The target is ParE, a plasmid stabilization system protein from Pseudomonadota. Its binding site is mostly helical, with hydrophobic side chains set among charged ones. All structures and binding effects described here are computed by a model, not measured in a laboratory.

Target sequence: MKVRYSPEAIADLRRVVDFVEAENPFAARRIALDLQEGVDRLKRFPKIGLPVLKAPDPELIRDLYIGRYTARYLIADETIYILRIWHNKENEKNF

Starting antibody Fv: VH: QVQLVQSGAEVKKPGASVKVSCKASGYNLKDLDIHWVRQAPGQGLEWMGWILLEDGETNYAQKVQGRVTMTADTSTSTAYMDLRSLRSDDTAVYYCARFFATKDNAVWGQGTTVTVSS VL: DIVMTQTPLSLSVTPGQPASISCKSSQSFDEFAIYKQLYWYLQKPGQPPQLLIYEASNRFSGVPDRFSGSGSGTDFTLKISRVEAEDVGIYYCMQYYRRPFTFGQGTKVEIK

Predicted complex (target, then binder):
């Protein structure tokens, strides 16, 4: 399957990486690599994330946990759409 | 600044093992990722794997999977690469390195020559 | 695995003349483009590799401004505006975009 990022997910990714980069540039680059590899697993295993029970279609909208981060994604035909990315200690209500 | 100092050259027979050390010194050692790269005589560079010194997490290249073990001793800031079941085509210079760079903190070790011969 | 293909594999350059080295990846780096995870190294005879360019275009500390890097996606270029005798060696690109990390084959630069 293909992976595509929403504009919001790209902005989320930049935000979480930039936050870490202010403290530790090396950790920021490693986290970016780990997020990329975690999301890349969805190409072969699209249903490894947990269903989002409050979503309109919990079978198709899922959360993938990657270290201390979560990627919310949508399964649609041949494409995985990354919707949002956040640090697990962030307030989920803002997403 | 980070410096990486490796152990000395090794001569081994086929079927033996070798353990190369890489001692790190400098600031901010807790986030240090150590990559191992080898270079056979007259050949290019081949990534073998990496270890994160903080928690010992590893990732190995498939070509050496099952024969390599990378470890770290955080009390001495030393990484180790243990390559087992040596073959003649393992003859190379083995480097430890930090790949990630900002402006002033990329570093490679001096290299360790490992010769595997009958 | 991402294959990094360098061209040319060998250059013979008159001192003071420019040189250009291409590095092409088998996969685009644009899918996850927070960092341009393409590095350039020079390996001088008898030495470990030394970093020239990080993140496609940033010169490492102490690298002369005659070295420049550019590119995105699959196509990356290292340029030397005026080749000097100390620039002799083998140049490698390396991708740090996706494990396993891989190097180009190397480009040997010599002075004619």
């Amino acid at each position: 399957m293909k992976v595509r990022y929403s504009p919001e997910a790209i902005a989320d990714l930049r935000r979480v990486v930039d936050f870490v980069e202010a403290e530790n540039p090396f950790a920021a680059r490693r986290i970016a690599l780990d997020l990329q590899e975690g999301v890349d697993r969805l190409k072969r295993f699209p249903k490894i994330g947990l269903p989002v029970l409050k979503a309109p279609d919990p079978e198709l909208i899922r959360d993938l946990y990657i270290g201390r981060y979560t990627a919310r994604y949508l399964i649609a035909d041949e494409t995985i759409y990354i919707l949002r990315i956040w640090h697990n200690k962030e307030n989920e209500k803002n997403f | 600044q980070v410096q990486l100092v490796q152990s000395g050259a090794e001569v081994k027979k086929p079927g033996a093992s070798v353990k190369v050390s890489c001692k790190a010194s400098g600031y901010n050692l807790k986030d240090l990722d150590i990559h191992w790269v080898r270079q056979a005589p007259g050949q290019g560079l081949e990534w073998m794997g990496w270890i994160l010194l903080e928690d010992g997490e590893t990732n190995y290249a498939q070509k050496v999977q099952g024969r390599v073990t990378m470890t770290a001793d955080t009390s001495t800031s030393t990484a180790y690469m243990d390559l087992r079941s040596l073959r003649s085509d393992d003859t190379a210079v083995y480097y430890c390195a930090r790949f990630f760079a900002t402006k002033d903190n990329a570093v490679w070790g001096q290299g360790t020559t490992v010769t595997v011969s009958s | 695995d991402i294959v990094m293909t360098q061209t040319p594999l060998s250059l013979s350059v008159t001192p003071g003349q420019p040189a250009s080295i291409s590095c092409k990846s088998s996969q685009s780096f644009d899918e996850f483009a927070i960092y341009k995870q393409l590095y350039w190294y020079l390996q001088k005879p008898g030495q470990p590799p030394q970093l020239l360019i990080y993140e496609a275009s940033n010169r490492f500390s102490g690298v002369p401004d005659r070295f420049s890097g550019s590119g995105s996606g699959t196509d990356f270029t290292l340029k030397i505006s005026r080749v000097e005798a100390e620039d002799v060696g083998i140049y490698y690109c390396m991708q740090y975009y996706r494990r396993p990390f891989t190097f180009g084959q190397g480009t040997k630069v010599e002075i004619k």

The prefixes H: and L: mark the binder's heavy and light chains, each numbered sequentially. Target residues carry no prefix. Each variant is built on, and compared with, the best design so far, called the incumbent.

Suppose you could order a variant with leucine in place of H:Asp31 and glutamate in place of H:Phe100. Does it bind better or worse than the start?

Prediction: Neither, it is about the same, so the start remains the incumbent. Leucine gives up a hydrogen bond to Asn24. Glutamate loses Arg30 but still lies against Phe26 and Arg29, and its salt bridge to Arg29 may offset the losses.

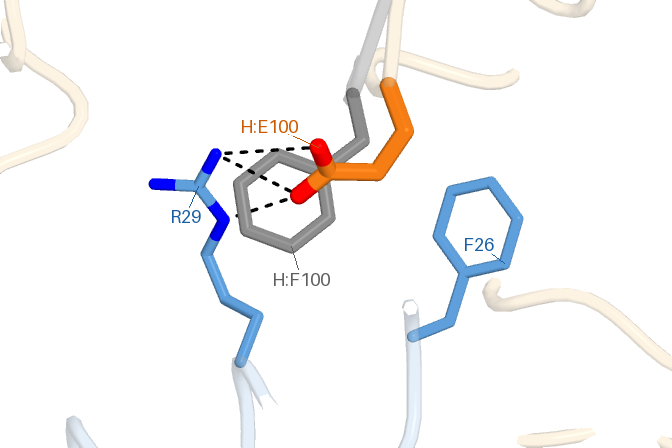
Glutamate (orange) in place of H:Phe100 (gray, overlaid on the new pose), with the target's Phe26 and Arg29 in blue. Throughout, dashed lines are the polar contacts of just the one model drawn; the discussion ignores those that don't recur across predictions.

Does histidine in place of L:Tyr97 make a weaker or stronger partner?

Prediction: Stronger, it appears, and this variant becomes the incumbent. Histidine keeps tyrosine's packing and backbone hydrogen bond with Gln36. Its smaller, polar ring adds a side-chain hydrogen bond to that glutamine, which probably explains the gain.

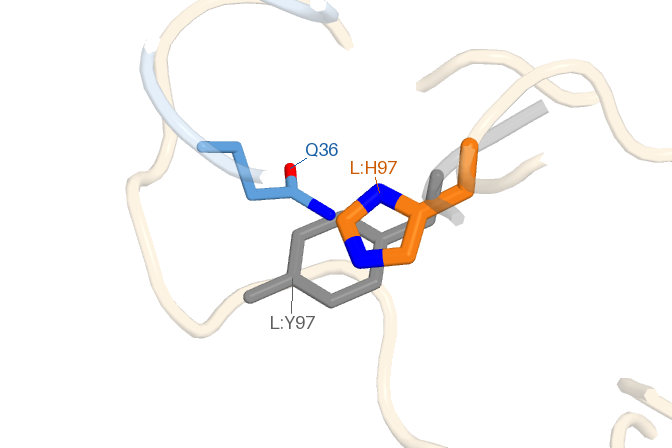
Histidine in place of L:Tyr97, beside Gln36.

Does glycine in place of H:Phe100 enhance affinity?

Prediction: No, affinity is diminished. The phenylalanine rests against Phe26 and Arg29, whereas the glycine variant cannot be placed reliably. Since glutamate is tolerated here, reaching those residues may matter more than being aromatic.

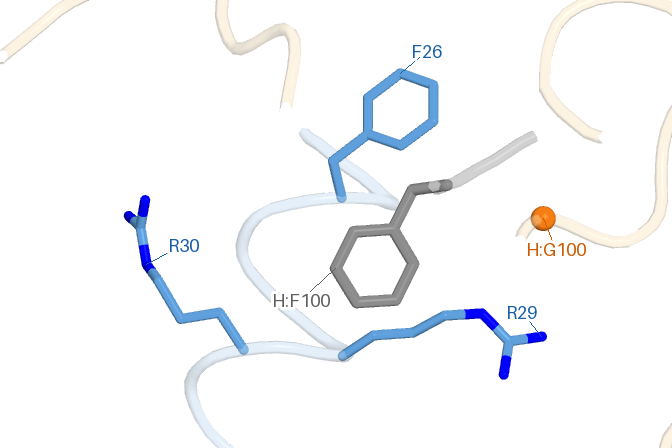
Glycine in place of H:Phe100, with Phe26, Arg29 and Arg30.

With glutamate in place of H:Asp31 and lysine in place of L:Phe32, is binding better or worse?

Prediction: Worse; binding drops. Glutamate keeps aspartate's charge but loses its hydrogen bond to Asn24. Lysine meets Tyr5, as the phenylalanine does, but misses Gln36. Either loss could be responsible.

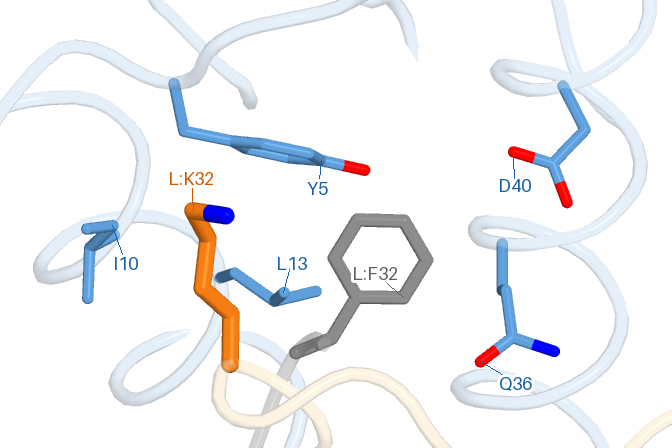
Lysine in place of L:Phe32, with Tyr5, Ile10, Leu13 and Gln36.

Is the binder weaker or stronger with leucine in place of H:Phe100, tryptophan in place of L:Phe32 and tyrosine in place of L:Ala33?

Prediction: Weaker, it appears. Leucine trades Arg29 for Pro25, and tryptophan leaves Tyr5 for Leu13, Ala32 and Leu35. The new tyrosine finds no stable contact. Nearby, L:Tyr35 loses its hydrogen bond to Glu21 and its packing against Arg29, so the added bulk may disturb the first light-chain loop.

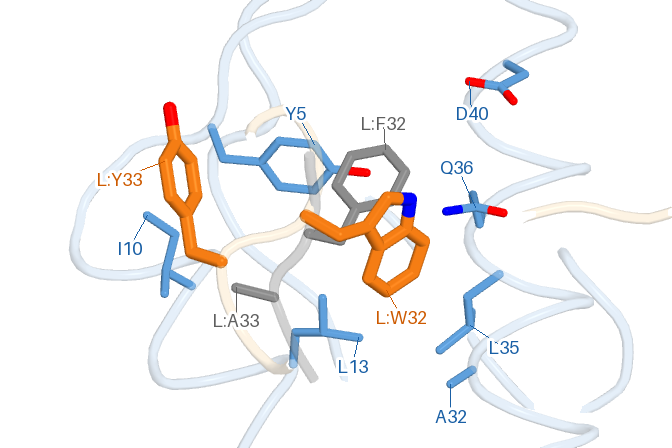
Tryptophan in place of L:Phe32 and tyrosine in place of L:Ala33, with Tyr5, Leu13, Ala32, Leu35 and Gln36.

Does tyrosine in place of L:Arg99 enhance affinity over the incumbent?

Prediction: No, it is comparable, and arginine stays. Tyrosine preserves the packing against Leu33 and Glu37 while forfeiting salt bridges to Asp34 and Glu37. Those charge pairs may add little, as often happens when water competes for them.

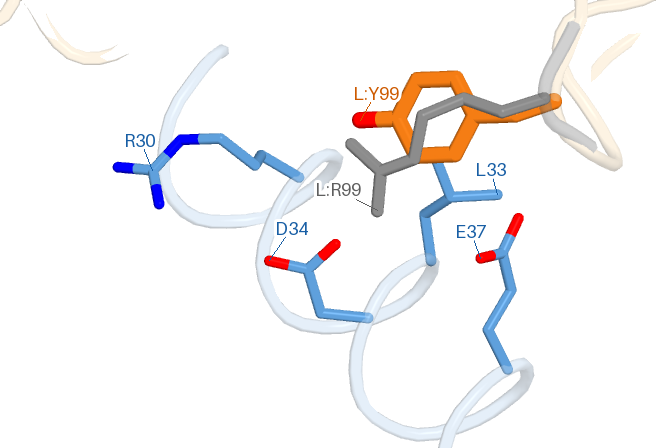
Tyrosine in place of L:Arg99, with Leu33, Asp34 and Glu37.

Consider ordering aspartate in place of L:Tyr35, tryptophan in place of L:Glu55 and leucine in place of L:His97. Does this variant bind better or worse?

Prediction: Far worse, with no dependable bound structure. In the incumbent, L:Tyr35 lies across Val17, Ala28, Arg29 and Ala32 and hydrogen-bonds to Glu21, which aspartate might repel. The other mutations remove the side chains that pair with Arg29 and Gln36, so the blame cannot be divided.

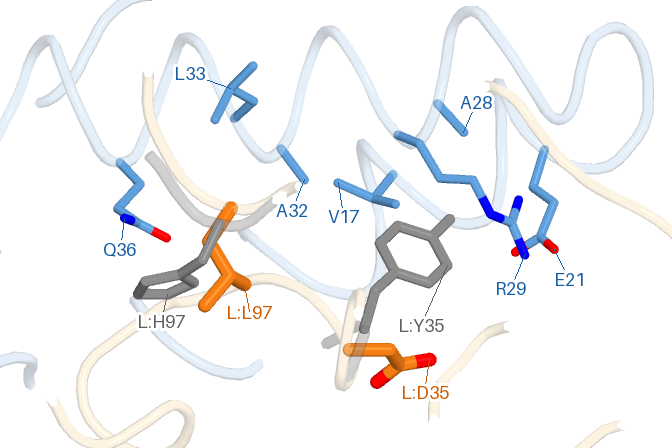
Aspartate in place of L:Tyr35 and leucine in place of L:His97, overlaid on the earlier pose, with Val17, Glu21, Arg29 and Gln36.

Do phenylalanine in place of H:Asn105 and serine in place of L:Tyr35 make a weaker or stronger partner?

Prediction: Much weaker, it appears. The variant cannot be positioned with confidence, so whether phenylalanine inherits asparagine's contact with Phe26 is unknown. Serine has a hydroxyl but is probably too short to fill tyrosine's space or reach Glu21.

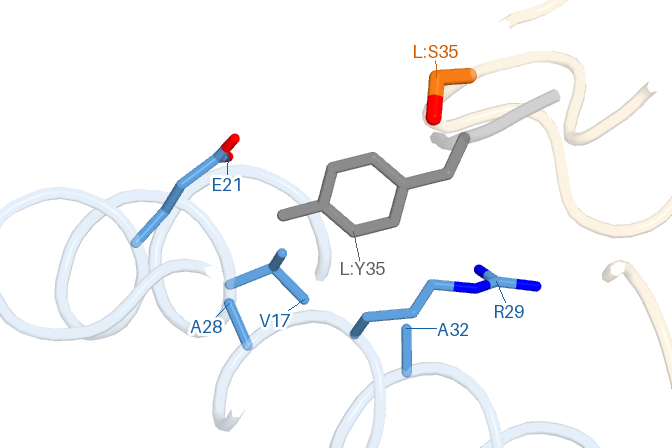
Serine in place of L:Tyr35, with Val17, Glu21 and Arg29.

Is affinity enhanced by glutamate in place of H:Asp33, aspartate in place of H:Asn105 and asparagine in place of L:Phe32?

Prediction: Yes, enhanced, and all three join the incumbent. H:Glu33 grazes Phe26 and Arg30, where the shorter aspartate has no steady contact. H:Asp105 stays against Phe26, and L:Asn32 meets Ile10 instead of Tyr5 and Gln36. Extra negative charge may suit this arginine-bearing helix, but the contacts offer no clear explanation.

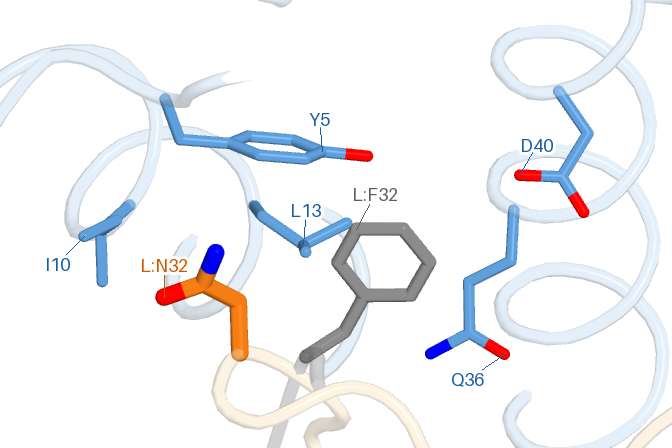
Asparagine in place of L:Phe32, with Tyr5, Ile10 and Gln36.

Does a variant with isoleucine in place of L:Lys36 and phenylalanine in place of L:Gln37 bind better or worse?

Prediction: Better; binding improves, and both mutations are kept. Glutamine only brushes Arg29, while phenylalanine settles against Arg29 and Leu33, plausibly covering their hydrocarbon surfaces. Neither lysine nor isoleucine holds a target contact, though that swap could help indirectly.

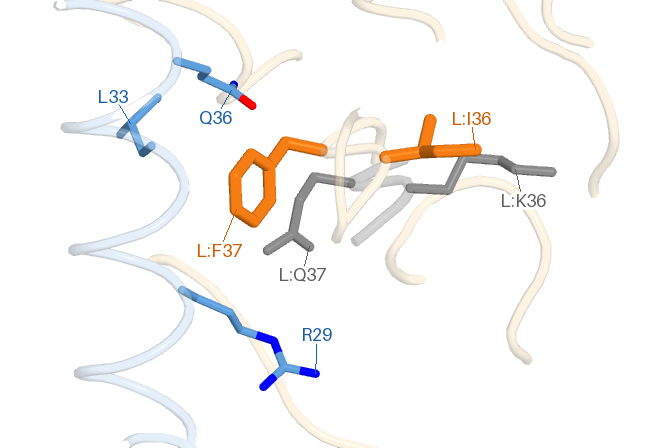
Phenylalanine in place of L:Gln37 and isoleucine in place of L:Lys36, with Arg29, Leu33 and Gln36.

Is the variant with glutamine in place of L:Ala33 a weaker or stronger partner?

Prediction: Weaker, it appears. Both side chains merely skim Gln36, and neighbouring L:Asn32 loses Ile10. The longer residue may nudge the loop without gaining anything in return.

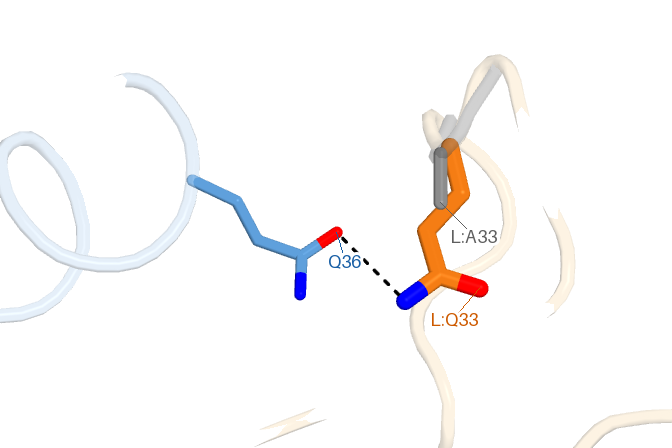
Glutamine in place of L:Ala33, near Gln36.

Does affinity rise with glycine in place of H:Thr102, phenylalanine in place of L:Tyr35 and tyrosine in place of L:His97?

Prediction: No, it is greatly diminished. Glycine gives up most of threonine's contact with Pro25 and Phe26, and H:Arg98 and H:Phe100 also leave Phe26. Phenylalanine packs like L:Tyr35 but cannot hydrogen-bond to Glu21, while L:Tyr97 lacks histidine's side-chain bond to Gln36. These losses probably add up.

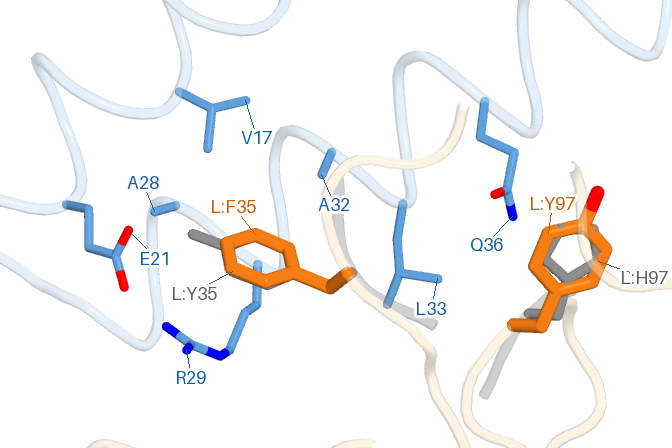
Phenylalanine in place of L:Tyr35 and tyrosine in place of L:His97, with Val17, Glu21, Arg29 and Gln36.

If you order lysine in place of L:Tyr35 and tyrosine in place of L:Arg98, is binding better or worse?

Prediction: Far worse; binding drops sharply, and no convincing complex emerges. Lysine could in principle pair with Glu21 but lacks the broad ring that covers Val17 and Ala32. Replacing the arginine also removes a salt bridge to Asp40.

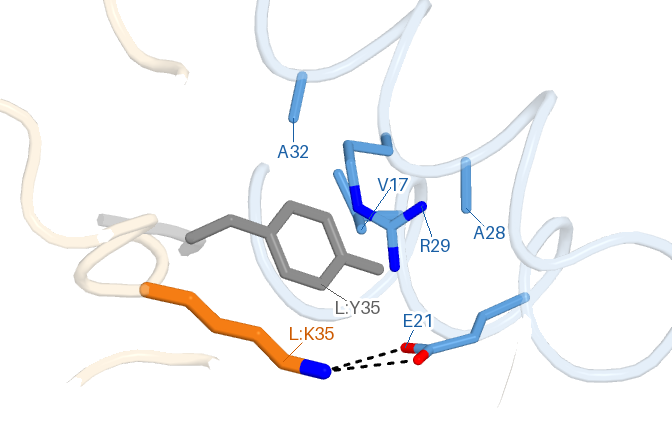
Lysine in place of L:Tyr35, with Val17, Glu21 and Ala32.

Do glycine in place of H:Phe100 and glutamine in place of L:Phe37 weaken or strengthen the binder?

Prediction: They appear to weaken it. Both rings cover Arg29 and Leu33, and H:Phe100 also reaches Phe26 and Arg30. Their replacements hardly touch the target, and L:His97 loses its hydrogen bonds to Gln36. The result agrees with the earlier swaps between these same residues.

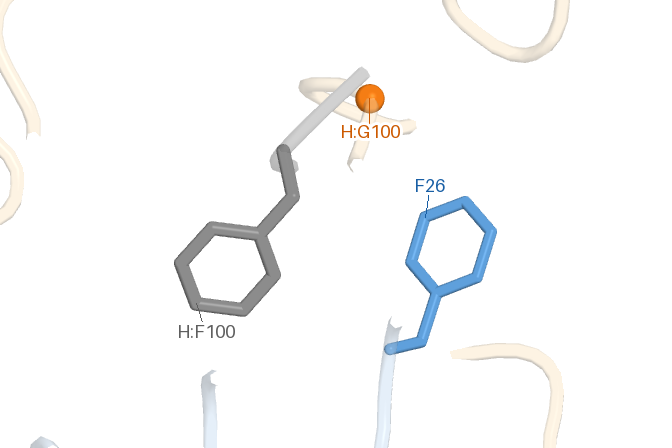
Glycine in place of H:Phe100, with the old binder overlaid on the new pose beside Phe26.

Is affinity enhanced with valine in place of H:Arg98, tryptophan in place of L:Tyr35 and methionine in place of L:Tyr96?

Prediction: No, it is sharply diminished, and the binding geometry is uncertain. In the incumbent, H:Arg98 leans on Phe26, while L:Tyr96 only grazes Leu33 and Gln36. Valine may be too short for Phe26, and tryptophan may fit poorly between Val17, Glu21 and Arg29.

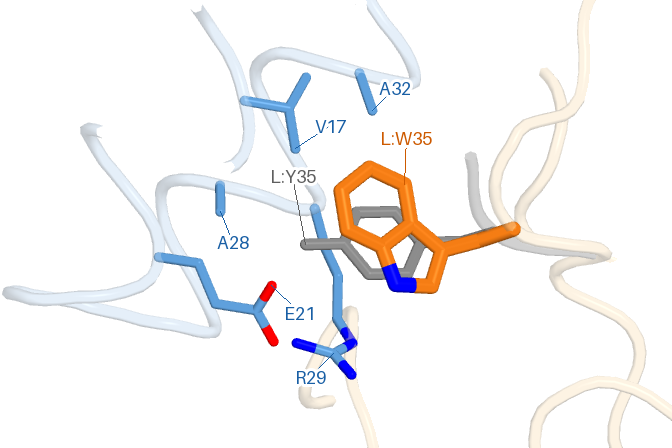
Tryptophan in place of L:Tyr35, overlaid on the earlier pose, with Val17, Glu21 and Arg29.

Take histidine in place of L:Ala33, lysine in place of L:Tyr35 and tyrosine in place of L:Arg99. Is binding better or worse?

Prediction: Far worse, and the binder shifts on the target. Histidine gains Tyr5, Ile10 and a backbone hydrogen bond with Arg14, while L:Tyr99 retains only Leu33. Lysine forms a salt bridge to Glu21 but loses the ring's packing. That loss is a likely contributor, since L:Tyr99 alone is tolerated in an earlier incumbent.

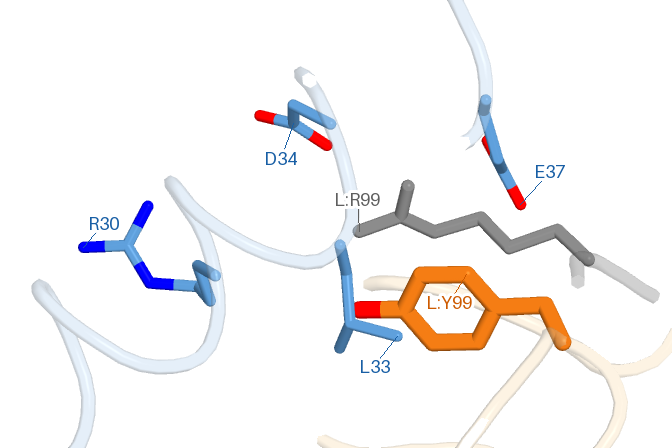
Tyrosine in place of L:Arg99, with Arg30, Leu33, Asp34 and Glu37.

The best design overall carries H:Glu33, H:Asp105, L:Asn32, L:Ile36, L:Phe37 and L:His97. It is predicted to bind far better than the start, with a confidently modelled interface.

Final sequence: VH: QVQLVQSGAEVKKPGASVKVSCKASGYNLKDLEIHWVRQAPGQGLEWMGWILLEDGETNYAQKVQGRVTMTADTSTSTAYMDLRSLRSDDTAVYYCARFFATKDDAVWGQGTTVTVSS VL: DIVMTQTPLSLSVTPGQPASISCKSSQSFDENAIYIFLYWYLQKPGQPPQLLIYEASNRFSGVPDRFSGSGSGTDFTLKISRVEAEDVGIYYCMQYHRRPFTFGQGTKVEIK

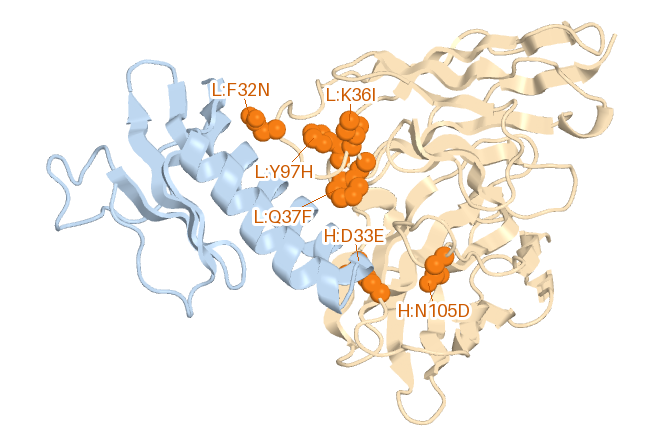
The final complex, with the target pale blue, the binder pale orange and side chains that differ from the start as orange spheres.

Against this target, the predictions favor rings laid along the helix from Phe26 to Leu33, flanked by hydrogen bonds. H:Phe100 and L:Phe37 cover Arg29 and Leu33, while H:Arg98, H:Thr102 and H:Asp105 gather around Phe26. L:Ile34 supplies hydrophobic contact with Leu13 and Val17. L:His97, a compact ring that hydrogen-bonds to Gln36, gives the only predicted gain traceable to a single mutation.

They also favor keeping L:Tyr35, which combines ring packing with a hydroxyl for Glu21. Every variant lacking it fares far worse, although each carries other mutations too. Charged residues complete the interface, with L:Glu55 facing Arg29, L:Arg98 facing Asp40 and L:Arg99 facing Asp34 and Glu37, though the last seems replaceable by tyrosine. The predictions argue against glycine in place of H:Phe100 and, more tentatively, against larger residues in place of L:Ala33.